The target is a bacterial rhodanese-related sulfurtransferase.

Target sequence: MSNLLTSLQNWYKSKCDGVWEHSYGIEIDTLDNPGWRVSLSGENNKKNINIFLERSDKNWVSIKADSNEFVAYGGIDNLDEMLHHALIWIKNEKIVLDD

Starting nanobody, numbered sequentially: EVQLLESGGGLVQPGGSLRLSCAASGFTFSFYAMSWVRQAPGKGPEWVSGINKIGDKIYYADSVQGRFTISRDNSKNTLYLQMNSLRAEDTAVYYCARTVHNYRSGSFYLISSGSRGQGTLVTVSS

Predicted complex (target, then binder):
């Protein structure tokens, strides 16, 4: 979604100060499952996230974030969902998941 | 439920050999890369070796290269570590771990809950 991508771009722009971007940033990688990895680093005082949902071999997310970094892994179908969680973490919003 | 059960540890003399096994259940074993991780007493965990889901990309830590051989049998849902030429510094609890892999970087990543078993103790001592 363009709003999702624009929001991630704006986050990165807001962090860049001539120093930060030499150590931190965003990574989006593919995995051989197949699947995705999303990493955002270089934050402070963000809320923790610890989510693991295994719906099927192609539809799963593993999201672990602390005050400073967000790391997610997921199945081939899960990139949009993973990036949505990253945006929530950037905004310091709590994620509520029902079992 | 994901289960990883390591076995094959024991007491062995320097220069000896052991073969570790890891029986996996509760997930589709052949869809995941697997790793061995060890933890010596009072130290942090150390990645030892990783193998991709089909077994054609294999990686070792420098400390074990040439002495250890990782393998997997997807028909038996089992991961193996053949350890030869053992040294005192190999003494640790060895864990197998469910991981995901990017072959371009060579990286293996733990994917959270149930990512490793309870471990098997290897002691290398005179």

All structures and shifts in binding described here were computed, not measured.

## Variant 1: F31Q, K53A, R104K

In the starting nanobody, our first baseline, F31 lay against target D57, K53 hydrogen-bonded to the target backbone at D32 and N33, and R104 bonded to target T30. With all three swapped, predicted affinity fell. Q31 and A53 only grazed the target and K104 made no lasting contact, so any of these losses could have been responsible.

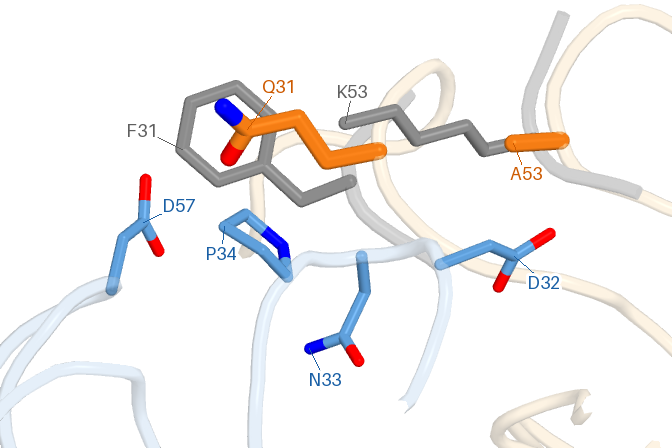
F31Q and K53A near target D32, N33 and D57, with old side chains gray, new ones orange and target residues blue. In every panel, a dashed line is a polar contact in that particular model; the text counts only contacts that most of the models share.

## Variant 2: K53R, S112N

These swaps replaced the lysine holding the target's D32–N33 backbone and a serine resting on target F52. The modelled interaction was about as strong as before. Arginine made the same backbone bonds and asparagine still met F52, which probably explains it, although binder I111 slipped off target Y73.

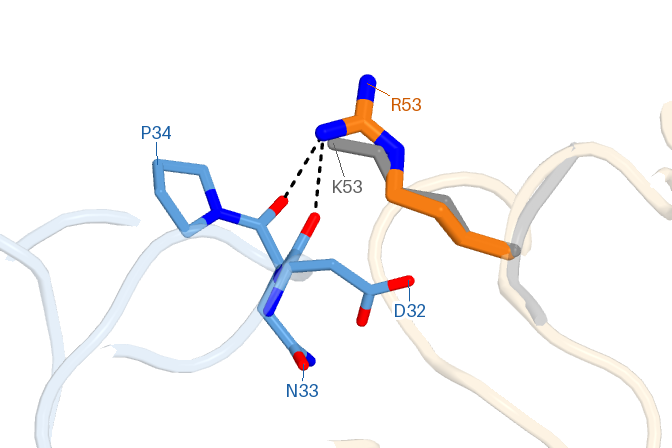
K53R beside target D32, N33 and P34.

## Variant 3: S112N

Here the serine on target F52 was swapped alone. Predicted affinity held steady, and the baseline stayed. Asparagine lay against the same ring, suggesting that either small polar residue would serve.

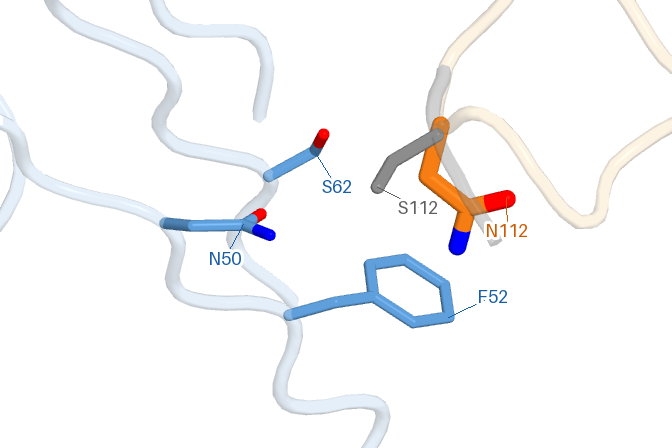
S112N near target N50, F52 and S62.

## Variant 4: H101I, S113Y

Binder H101 leaned on target D32 and paired with its backbone, while S113 had no stable partner. The variant was predicted to bind worse. I101 kept both contacts and Y113 reached target N50 and F52, but the binder lost its links from R104, Y109 and I111 to target T30, L31 and F52, respectively. Disturbing CDR3 may have outweighed the new packing.

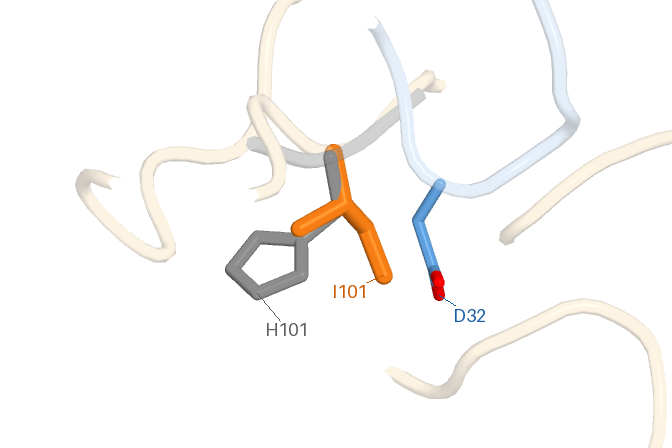
H101I beside target D32.

## Variant 5: H101N, N102H, Y109N

Within CDR3, H101 held target D32, N102 skimmed target residues 29–31, and Y109 lay across target L31, R37 and Y73. By the model, this variant was far less likely to bind. It could not be placed reliably. Losing the broad tyrosine ring is a plausible cause, but that swap was not isolated.

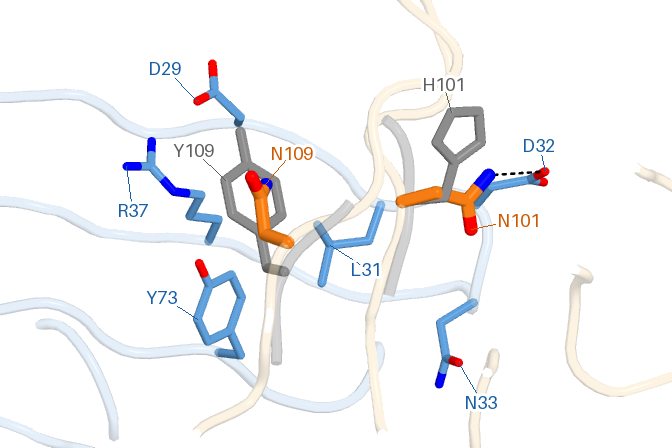
H101N and Y109N, with target L31, D32, R37 and Y73.

## Variant 6: R98S

Binder R98 formed a salt bridge with target E54. With serine there, the modelled interaction got stronger, and this became the baseline. S98 itself had no steady contact, but E54 now hydrogen-bonded to binder T28 and packed against F31, while a few contacts with target D32 and N33 lapsed. Removing the long arginine seems to have let CDR1 settle onto E54, an arrangement apparently worth more than the bridge.

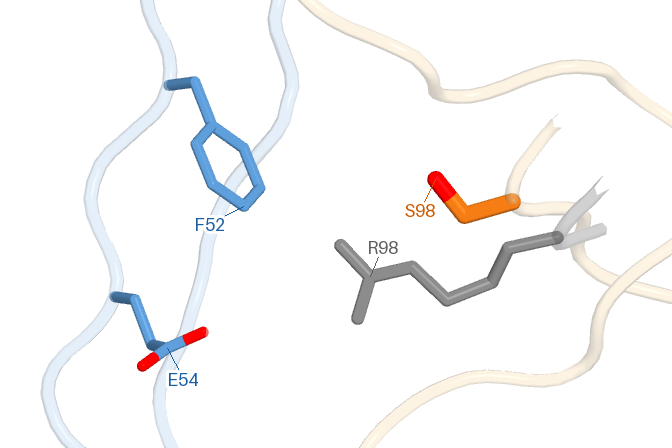
R98S near target F52 and E54.

## Variant 7: F31Y, Y103Q, R104T

Binder F31 now covered target E54, S56 and D57, the Y103 backbone bonded to target D32, and R104 held target T30. The swaps left predicted affinity about level. Y31 covered the same patch, Q103 leaned on D32, and T104 let go. The T30 bond was perhaps dispensable, or its loss was offset.

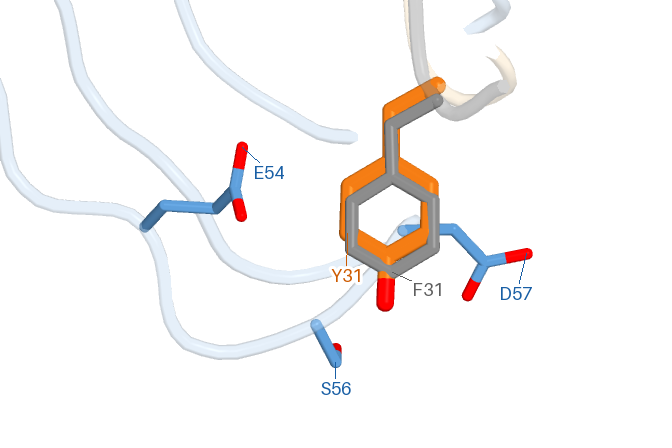
F31Y against target E54, S56 and D57.

## Variant 8: S112N

In the R98S baseline, S112 only brushed target K64. The swap made little difference to predicted binding. N112 grazed target F52 instead, and binder F27 replaced S113 against that ring, possibly an even trade.

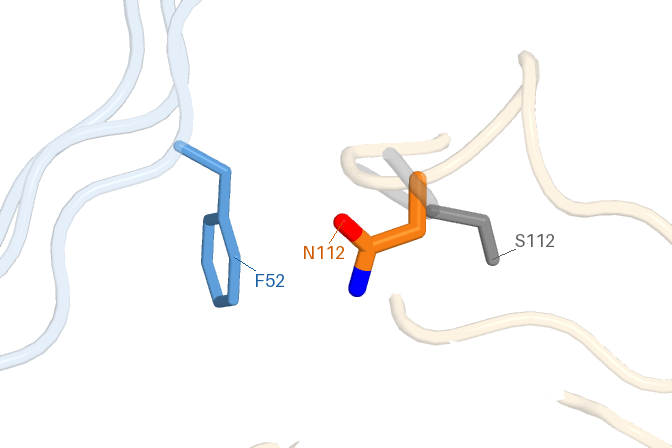
S112N near target F52.

## Variant 9: K53A, Y109L, I111L

Binder K53 bonded to the backbone of target N33, Y109 covered target L31, R37 and Y73, and I111 sat on target W60. Predicted affinity fell sharply, and no dependable pose emerged. Leucine is hydrophobic too, so shape may matter at 109 and 111, though the missing lysine could also explain the drop.

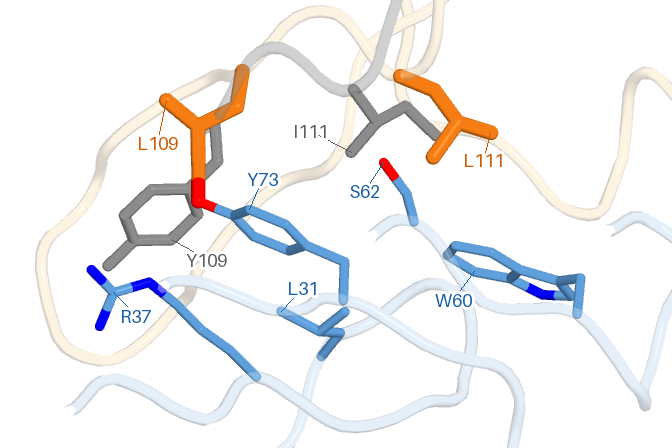
Y109L and I111L, with target L31, R37, W60 and Y73.

## Variant 10: Y103P, L110A

Binder Y103 met target D32 through a backbone hydrogen bond, and L110 scarcely reached target Y73. This variant was predicted to bind better, and both swaps were carried forward. P103 packed against D32, binder H101 gained packing and a hydrogen bond there, and F27 met target F52. A110 remained peripheral. Proline may have stiffened CDR3 in a shape suited to D32, but its share cannot be separated from alanine's.

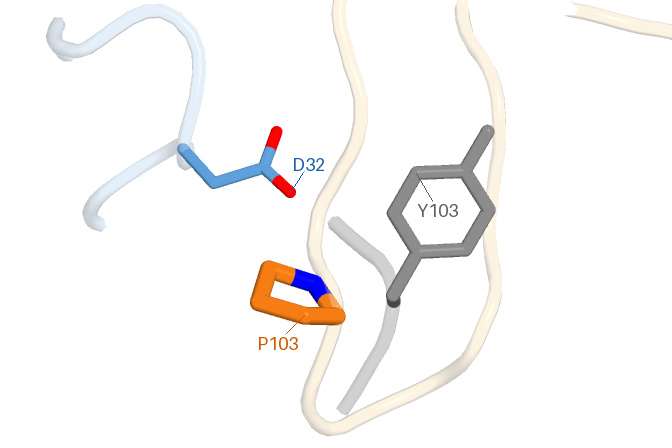
Y103P beside target D32.

## Variant 11: T28R, F31L, N102S

Binder T28 made two hydrogen bonds to target E54, F31 spanned target E54, S56 and D57, and N102 hovered near target D29. The modelled interaction weakened. R28 gained a salt bridge to D57 and S102 a bond to D29, but threonine's side-chain bond was gone and L31 packed only on D57. A looser grip around E54 probably cost more than the additions returned.

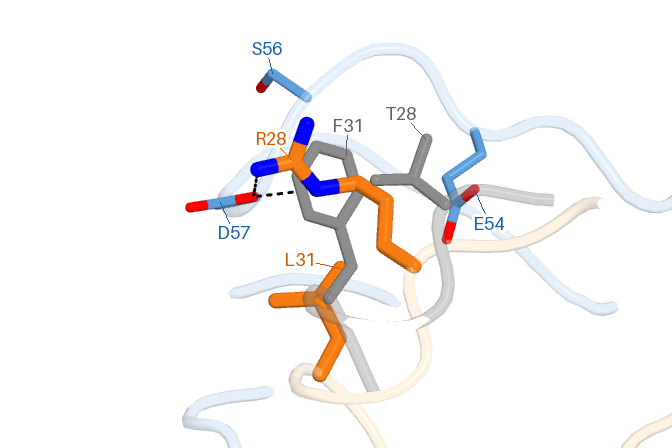
F31L and T28R near target E54, S56 and D57.

## Variant 12: H101R

Binder H101 gripped target D32 through both backbone and side chain. With arginine, the design was about as likely to bind, by the model. The backbone pairing and packing survived, and a salt bridge replaced the side-chain hydrogen bond. On a loop where water may compete, the added charge need not bring any gain.

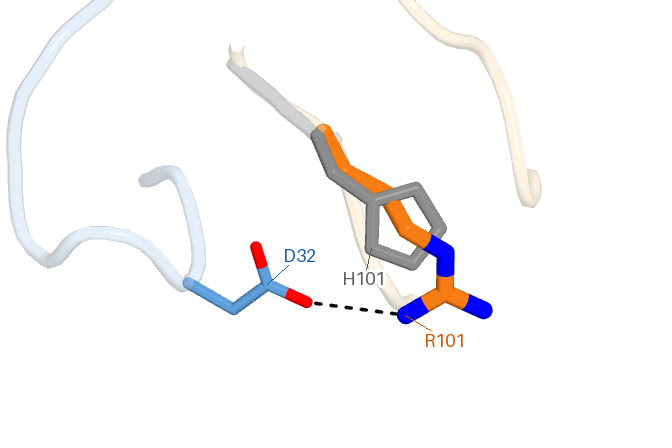
H101R beside target D32.

## Variant 13: F31W, S112N, S113R

Binder F31 lay over target E54, S56 and D57, S112 had no regular contact, and the S113 backbone bonded to target K64. Predicted affinity hardly moved. W31 added target R55 and a backbone bond to N33, N112 stayed free, and R113 shifted to target F52. Phenylalanine apparently already offered enough ring for its patch.

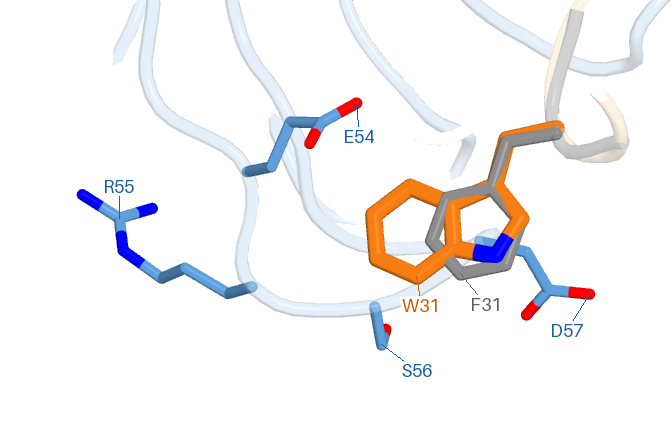
F31W against target E54, R55, S56 and D57.

## Variant 14: A110G

Binder A110 made only glancing contact with target Y73. Removing its methyl group left the modelled interaction essentially unchanged. Glycine was similarly remote, and a backbone bond to target S62 passed from binder I111 to S112. The methyl seems to have contributed little.

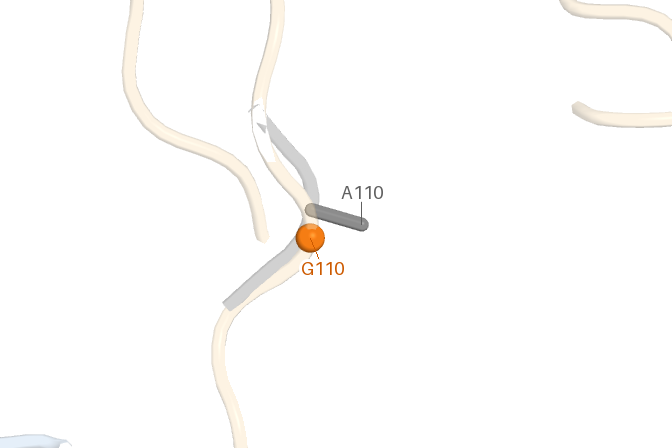
A110G, with no target residue near enough to draw.

## Variant 15: A33G, K53R, S112N

Binder A33 grazed target N33, K53 bonded to that residue's backbone, and S112 was unengaged. Predicted affinity rose, and all three swaps entered the baseline. R53 packed against N33 and formed a salt bridge with target D57, and binder F31 gained a backbone bond to N33. G33 and N112 made only faint contact.

The bridge is the likeliest reason. Yet K53R with S112N had produced neither bridge nor gain in variant 2, so it may depend on G33 or on the swaps adopted in between.

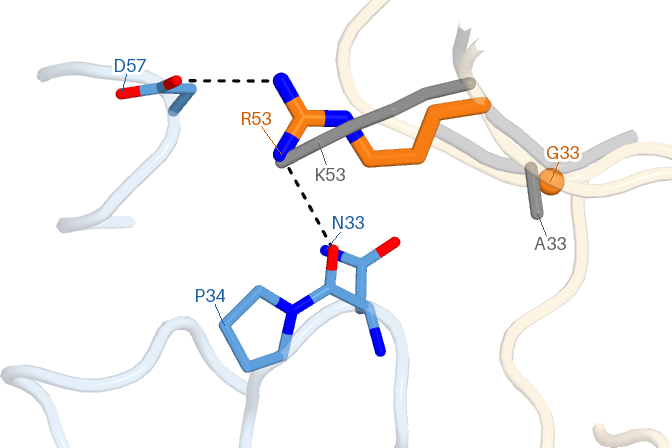
K53R and A33G near target N33, P34 and D57.

## Variant 16: F31Y, H101F, N102Y

Binder F31 occupied its patch by target E54, H101 hydrogen-bonded to target D32, and N102 lightly touched target residues 29–31. The variant was predicted to bind much worse. Y31 kept its contacts and Y102 engaged target D29, but F101 lacked the side-chain bond to D32, binder R104 lost target T30, and V100 left target N33. Since Y31 was tolerated in variant 7, the two CDR3 rings are the stronger suspects.

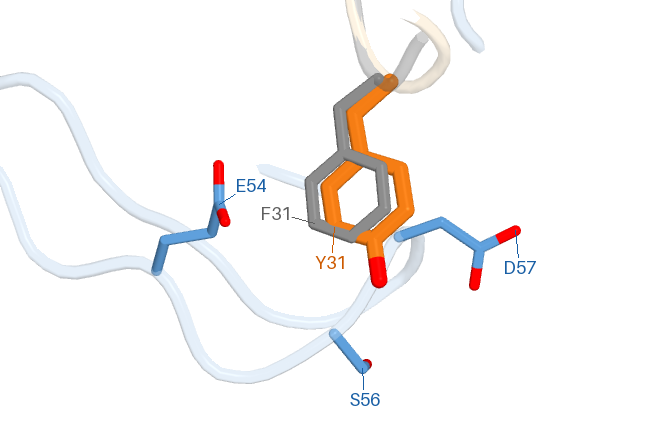
F31Y beside target E54, S56 and D57.

## Variant 17: R53D

Binder R53 rested on target N33 and bridged to target D57. Reversing its charge made the modelled interaction far weaker, with no trustworthy pose. Aspartate is too short to replace arginine's packing and would probably be repelled by target D57 and D32. As a lone swap, this tied the effect directly to position 53.

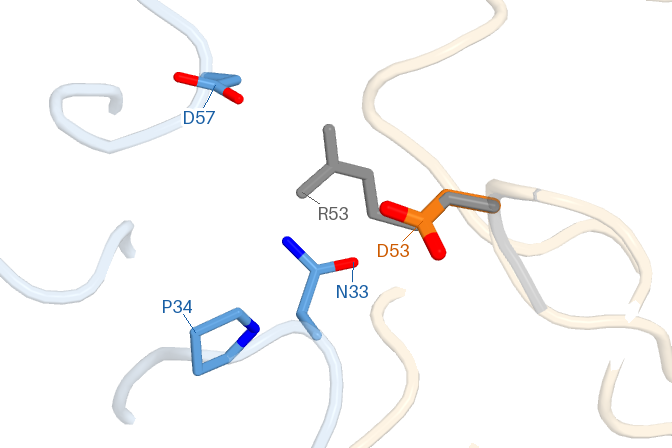
R53D laid onto the baseline's pose, with target N33, P34 and D57.

## Variant 18: T28V, S113D, G114D

Binder T28 bonded twice to target E54, while S113 bonded to target K64 and G114 just reached it. There was no appreciable change in predicted affinity. V28 kept the backbone bond and packed against E54, and both aspartates formed salt bridges with K64. Those bridges may only have repaid the cost of stripping water from the charges, or offset the lost threonine bond.

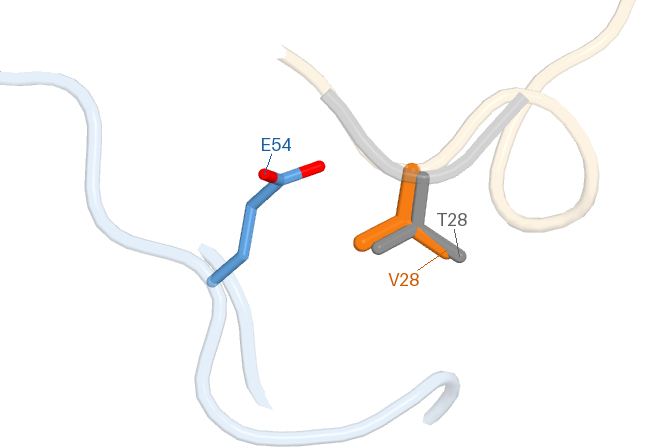
T28V beside target E54.

## Variant 19: T28N, H101L, P103H

These swaps replaced the threonine on target E54 and two residues packed against target D32. The model judged the variant less likely to bind. N28 kept both bonds and H103 still met D32, but L101 could offer no side-chain hydrogen bond, and binder V100 and Y109 lost target N33 and L31, respectively. Losing histidine's bond or proline's rigidity may have outweighed new CDR2 contacts with D32.

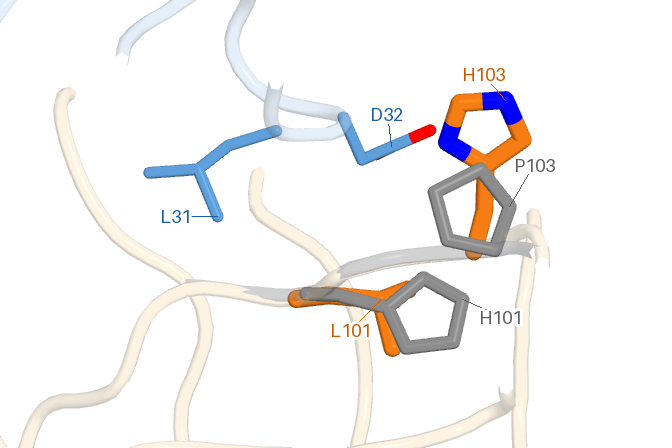
H101L and P103H near target L31 and D32.

## What the target wants

The best design was variant 15, carrying A33G, K53R, R98S, Y103P, L110A and S112N. It was predicted to bind far better than the start, with a confidently modelled interface.

Final sequence: EVQLLESGGGLVQPGGSLRLSCAASGFTFSFYGMSWVRQAPGKGPEWVSGINRIGDKIYYADSVQGRFTISRDNSKNTLYLQMNSLRAEDTAVYYCASTVHNPRSGSFYAINSGSRGQGTLVTVSS

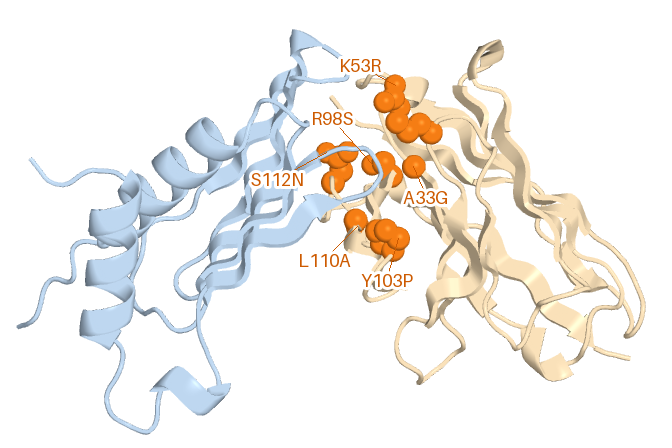
The final complex, with the target pale blue, the binder pale orange and side chains that differ from the start as orange spheres.

Along the target's acidic residues, the predictions favor arginine at binder position 53 for D57, an aromatic ring at 31 over E54, S56 and D57, and a small serine at 98, leaving E54 to binder T28 and Y32. Target D32 appears best served by a hydrogen-bond donor at 101, histidine or arginine, alongside proline at 103, which was adopted together with A110.

Binder V100, Y109 and I111 cover the hydrophobic surface of target L31, W60 and Y73 and look worth keeping, though none was tested alone. Positions 110 and 112 seem permissive toward small residues.

The predictions argue against an acid at 53 and, from combined swaps only, against nonpolar residues at 101 or losing the rings at 31 and 109. Extra salt bridges did not reliably raise predicted affinity, so they look like a poor trade for existing packing and hydrogen bonds.